# Variants of a minibinder against a bacterial N-acetyltransferase

The target is a bacterial N-acetyltransferase.

Target sequence: MVRRIENVKAAGLPWYLAEHEGDVVGYAYATKWRERSAYRFSVESTVYLRHGEGGKGLAGPLYEALIDQLRGAGVHAVIGGIAQPNEASVRLHEKLGFERVAMFKEVGKKFDRWLDVGYWELLL

Starting binder sequence: SYRIREASKAEAKRKVKESILKWAAEDPEFGAFVRSGPTLAKAAERLAGIHTFSFNEEEILSDFDLLQ

Modelled complex:
Amino acid sequence: MVRRIENVKAAGLPWYLAEHEGDVVGYAYATKWRERSAYRFSVESTVYLRHGEGGKGLAGPLYEALIDQLRGAGVHAVIGGIAQPNEASVRLHEKLGFERVAMFKEVGKKFDRWLDVGYWELLL
Amino acid sequence: SYRIREASKAEAKRKVKESILKWAAEDPEFGAFVRSGPTLAKAAERLAGIHTFSFNEEEILSDFDLLQ
Repeated sequence: MVRRIENVKAAGLPWYLAEHEGDVVGYAYATKWRERSAYRFSVESTVYLRHGEGGKGLAGPLYEALIDQLRGAGVHAVIGGIAQPNEASVRLHEKLGFERVAMFKEVGKKFDRWLDVGYWELLL
Repeated sequence: SYRIREASKAEAKRKVKESILKWAAEDPEFGAFVRSGPTLAKAAERLAGIHTFSFNEEEILSDFDLLQ
């Protein structure tokens, strides 16, 4: 049990692809939260869908596949950063059981504008 | 039908880039946008879809060499 967890490196975790007729239409992956050993059970997650593929019930199954793999690998905390505003992403995360744990003011910069980034956490 | 599968990081990056280029060939507006060499700002405006779930989309597009 413990050896399995210690042998899983977040940097080596696979990606999940959502495909339609051979084409990738979305993906999900996770990366280490921090490099230090104390944080080896925490990851940051990323999920993307091609424009126009939302609302078709695909994002949930894609994210669930990643989450299931992370649980099997012994990950304890999954952290999703969501640039604000993004109501669709917030709803998806909360539907999957994530809870908001932080709102960082103006930590992101896109298009010469400062963006707040909220963090949602799922404990496995 | 849709299929969800596991892939290595290297394979996933390659497949996503290939698919983005194929999307550009199938969607004239997206194709023209990609071929125009969009700036970060313009790419994010177009690709800031309701369905992106991470602020890392700009990094992903950059990693696939689709931004100026």

Every statement about binding here comes from a prediction, with structures and outcomes alike computed rather than measured.

## The binder's second helix, second strand and following loop

Round 1 introduces S54Y, which is predicted to be tolerated, leaving the starting design as the incumbent. The loop serine rests against target T46, whereas the much larger tyrosine only grazes target T46, V47, G81 and N86. The pose shifts, adding contacts with target K110 and F111 and losing one with V24, for no net gain.

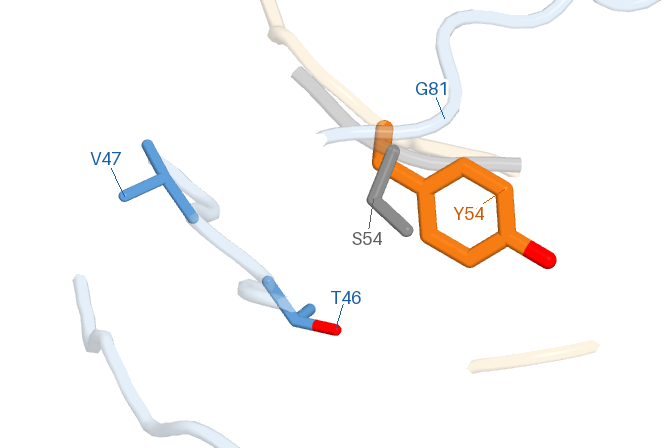
S54Y beside target T46, V47 and G81, with the old side chain in gray, the new one in orange and target residues in blue. Throughout, dashed lines are the polar contacts of just the one model drawn; the text follows the consensus of the predictions, so the two can differ.

Round 2 places A32E in the second helix, and the variant ties with the incumbent in silico. Neither side chain makes lasting contact with the target, which probably explains why the added charge matters so little. Alanine stays.

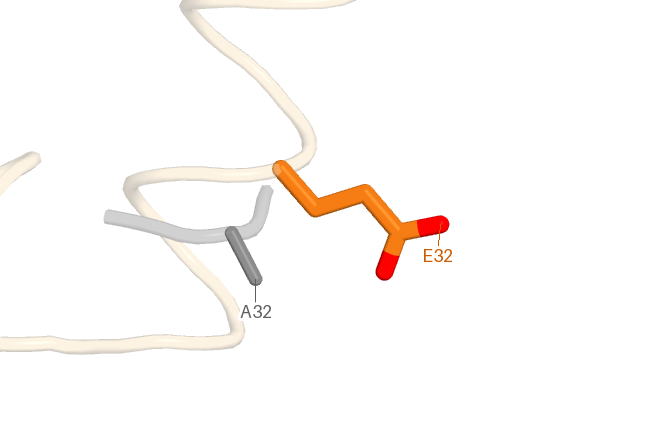
A32E, with no target residue near enough to be drawn.

In round 3, H51W in the second strand is predicted to be tolerated. The binder's histidine only brushes target L49 and G54. Tryptophan lies against target Y48, and its backbone hydrogen-bonds to target S89, but these contacts bring no apparent benefit and the mutation is not kept.

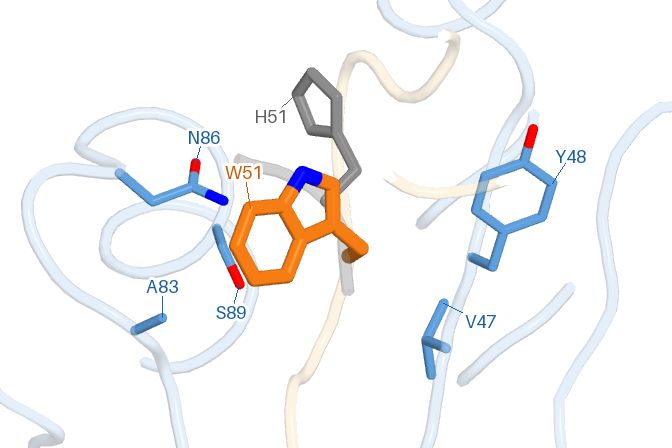
H51W near target Y48, N86 and S89, with the old binder laid onto the new pose.

Round 4 tries H51L, another draw in silico. Leucine settles against target L49, while binder E6 trades its contact with target P14 for a hydrogen bond to Q69. With three quite different side chains faring alike, position 51 looks permissive, and the incumbent stands.

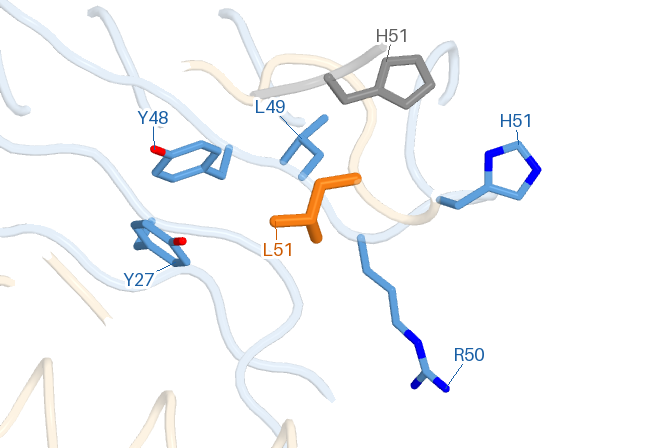
H51L near target Y48, L49 and R50, with the old binder laid onto the new pose.

## The binder's first strand and contacting helices

Round 5 combines R3H in the first strand with A44D in the third helix, and the pair underperforms the incumbent in silico. Histidine preserves the backbone hydrogen bond to target E19, but aspartate loses the contact that alanine makes with target F111. A carboxylate is a poor partner for a phenyl ring, so A44D may be responsible, though neither mutation is tested alone. Both are dropped.

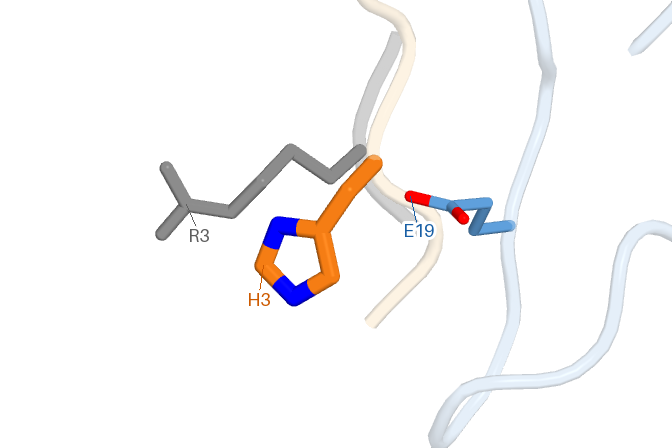
R3H beside target E19.

S19V, in the first helix, is predicted to be damaging in round 6. Serine sits against target V24 and hydrogen-bonds to its backbone. Valine has no hydroxyl and scarcely reaches that residue, so the lost bond is the likely cost. Serine is retained.

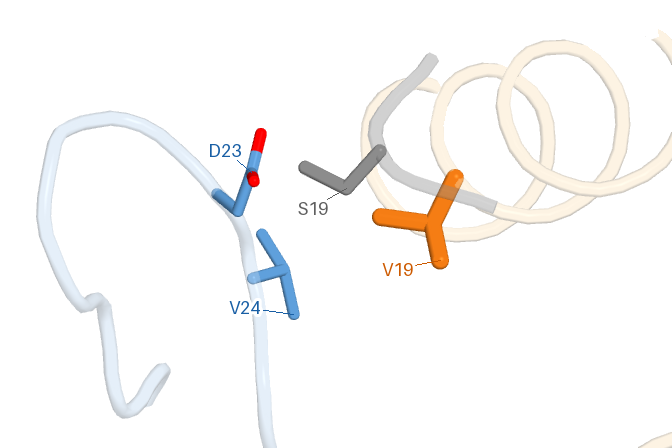
S19V beside target D23 and V24.

Round 7 puts R5P in the first strand, where it is predicted to be severely damaging. Arginine forms a salt bridge with target E19, and its backbone pairs with target L17. Proline lacks both the charge and the amide hydrogen used in strand pairing. The variant yields no reliable pose, so this explanation is an inference from chemistry, and the incumbent remains.

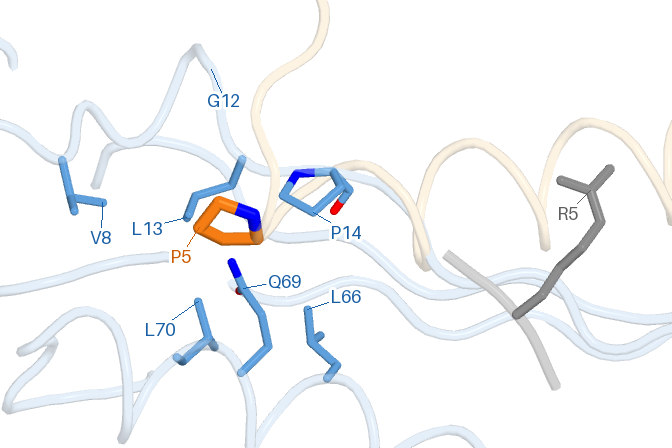
R5P laid onto the earlier design's pose, near target P14, L66, Q69 and L70.

Round 8 makes W23Y in the first helix and outperforms the incumbent in silico. Tryptophan lies against target V24 and R50, while the smaller tyrosine only skims target R50 and H51. Elsewhere, binder S19 gains a hydrogen bond to target R50, binder H51 meets target Y48, and binder T52 bonds to the backbone of target S45. The smaller ring may let these other residues settle more favorably. W23Y is carried forward.

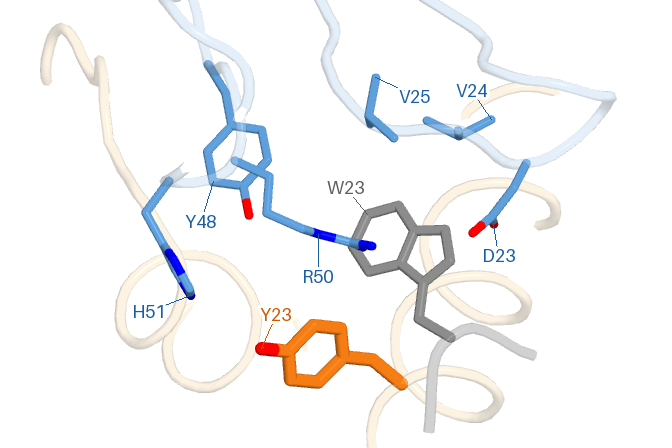
W23Y among target V24, Y48, R50 and H51.

## The binder's third helix and loops

Round 9 pairs L47V in the third helix with E57A in the C-terminal loop, a combination predicted to be damaging. Leucine leans on target R50 and shares a backbone hydrogen bond with target H51, whereas valine holds no stable contact. Alanine at 57 gives up the glutamate's hydrogen bond to target Y27. Either loss could matter, and neither mutation is kept.

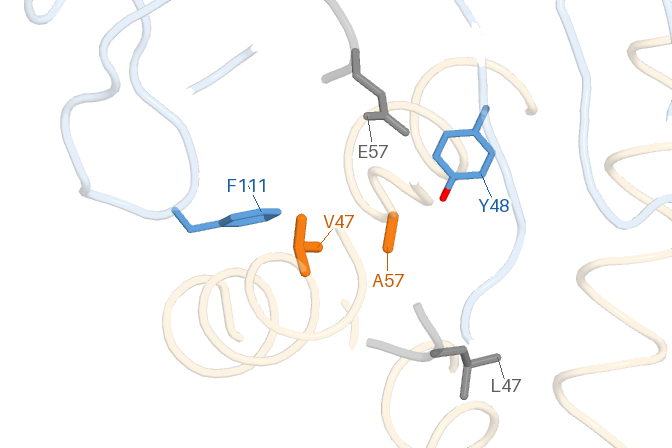
L47V and E57A with target Y48 and F111, the old binder laid onto the new pose.

In round 10, the loop mutation S54N is predicted to be advantageous. In the incumbent, serine hardly reaches target E44 and T46, while asparagine hydrogen-bonds to T46. Binder E57 also gains a hydrogen bond to target Y29, and binder F53 moves from target A83 and K110 onto G81. A modestly longer polar group seems to suit this spot, where bulky tyrosine brings no gain in the starting design. S54N joins W23Y in the incumbent.

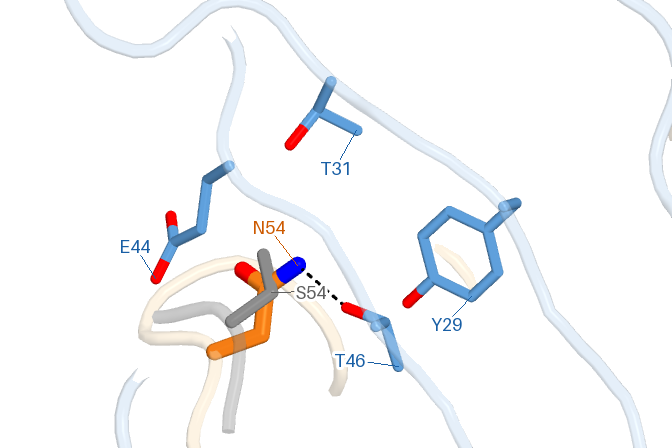
S54N near target Y29, T31, E44 and T46.

Round 11 reverses a charge in the third helix with E45K, which underperforms in silico and is set aside. Glutamate forms a salt bridge with target K110, whereas lysine carries the same charge as that partner and merely brushes target Y48. The broken ion pair is the simplest explanation, although hydrogen bonds to target Y29 and N86 disappear too.

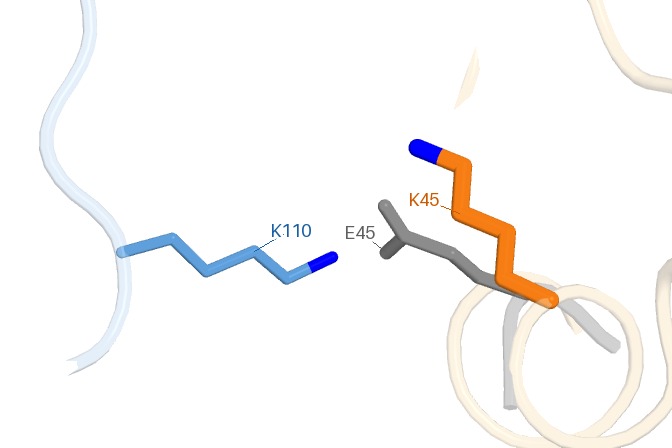
E45K beside target K110.

Round 12 tests A48T, just after the third helix, and the prediction is that it is damaging. Alanine fits against target Y48, but threonine makes only glancing contact along target Y48 to H51, and binder E57 loses its bond to target Y29. The branched side chain may be too bulky for a close fit. Alanine stays.

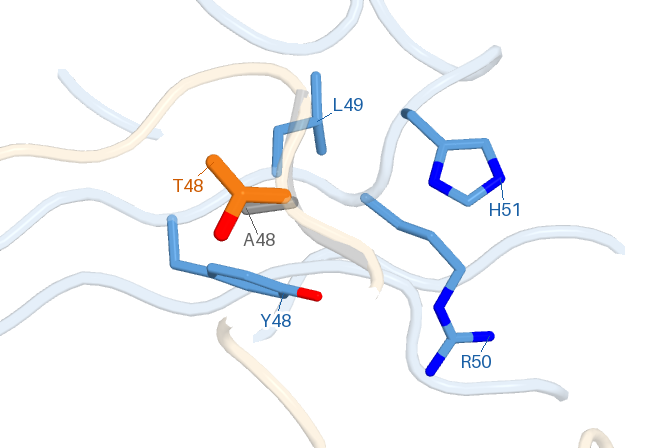
A48T alongside target Y48, L49, R50 and H51.

## Contacts across the target's strands

Round 13 brings together K9R in the first helix and E57L in the loop, and underperforms the incumbent by a wide margin in silico. Arginine rests on target W15 just as lysine does. Leucine, however, cannot reproduce the glutamate's hydrogen bonds to target Y27 and Y29, and contacts with target L17, Y48 and N86 are lost elsewhere. This points toward E57L without isolating it, and both mutations are discarded.

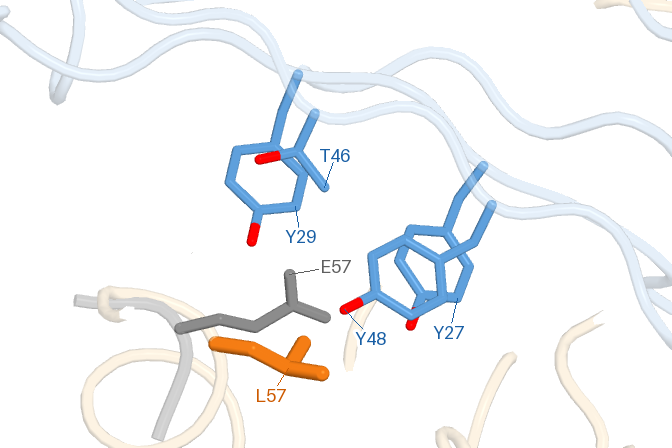
E57L near target Y27, Y29, T46 and Y48.

In round 14, S19F with E57T is predicted to be strongly damaging. Phenylalanine lies against target V24 and R50 but loses the serine's hydrogen bonds to both. Threonine is polar, yet apparently too short to bond to target Y27 and Y29. Polar contacts vanish at both sites together, so their shares of the loss are unknown. The incumbent is unchanged.

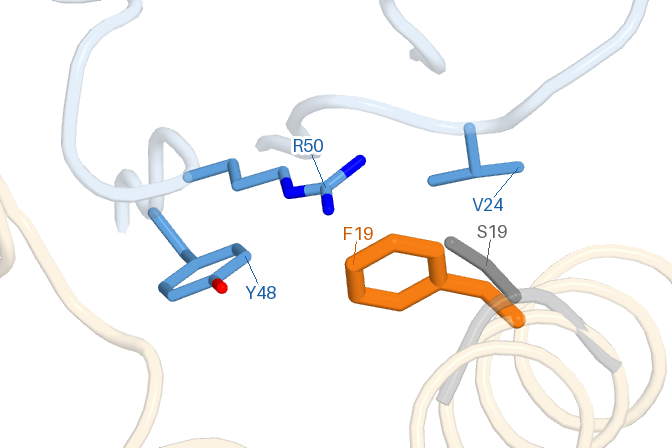
S19F near target V24, Y48 and R50.

Round 15 couples E6Q in the first strand with V16I in the first helix, and the pair is predicted to be advantageous. Glutamine gives up contact with target P14 but stays against Y16 and adds a hydrogen bond to it. Isoleucine, one carbon larger than valine, keeps target Y27 and also reaches W15. Binder E57 and L61 gain packing against target Y29 and Y27, respectively, while a few other contacts lapse. Either mutation could account for the gain, and both enter the incumbent.

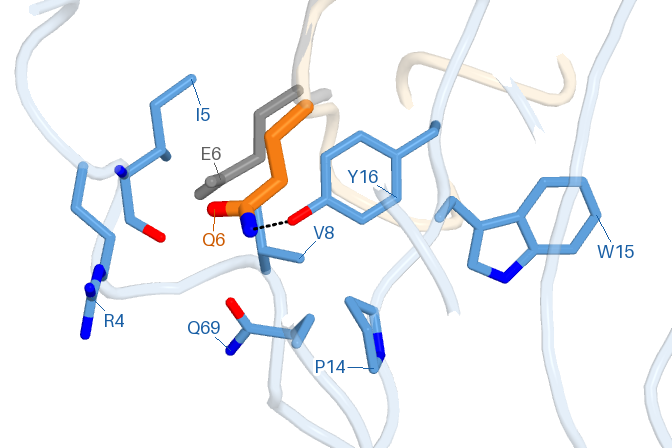
E6Q near target P14, W15, Y16 and Q69.

Round 16 changes two loop residues, A48S and F53Y, and the variant underperforms in silico. Serine retains the contact with target Y48. Tyrosine keeps the backbone hydrogen bond to target G81 but loses the phenylalanine's packing against G81 and V117. Its hydroxyl may fit poorly on this nonpolar patch, though a cost from A48S cannot be excluded. Neither is adopted.

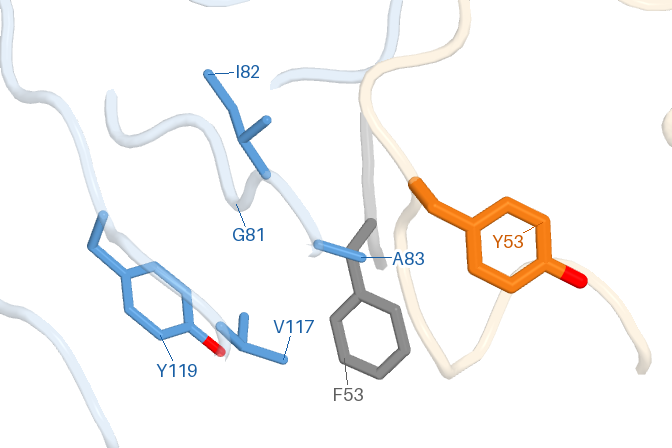
F53Y near target G81, A83, V117 and Y119.

## The whole interface

The best design is the incumbent from round 15, carrying E6Q, V16I, W23Y and S54N. It far outperforms the starting design in silico, and its interface is predicted with confidence.

Final binder sequence: SYRIRQASKAEAKRKIKESILKYAAEDPEFGAFVRSGPTLAKAAERLAGIHTFNFNEEEILSDFDLLQ

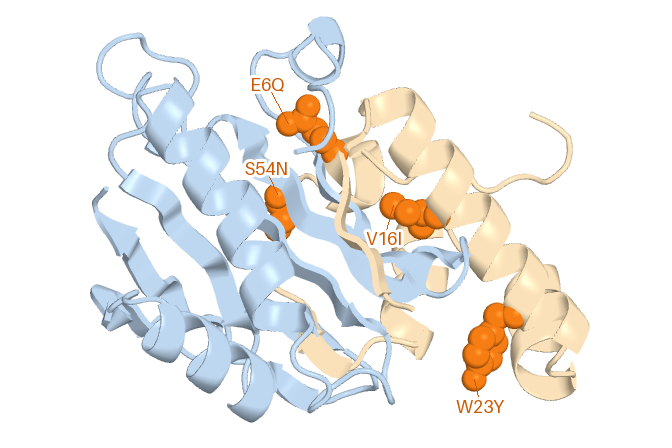
The whole final complex, with the target in pale blue, the binder in pale orange and side chains that differ from the start as orange spheres.

The predictions favor a binder that pairs with the target's backbone in two places. Binder residues 1, 3, 5 and 7 run along target E21, E19, L17 and W15, with I4 supplying hydrophobic packing and R5 a salt bridge. Binder residues 47 to 53 add backbone bonds to target H51, L49, V47 and G81.

Around this frame, the predictions favor polar side chains of suitable reach: serine at 19 for target V24 and R50, asparagine at 54 for target T46, and glutamate at 45 for target K110. They also prefer alanine to threonine at 48, and tyrosine to tryptophan at 23. On the less direct evidence of paired mutations, they favor glutamate at 57 for target Y27 and Y29, glutamine at 6 for target Y16, and nonpolar packing from binder I16, A44, L47 and F53.

Binder positions 32 and 51 appear indifferent to the substitutions tried. The changes to avoid, by these predictions, are proline within the first strand, a positive charge facing target K110, branching at 48, and side chains at 19 or 57 that give up their hydrogen bonds.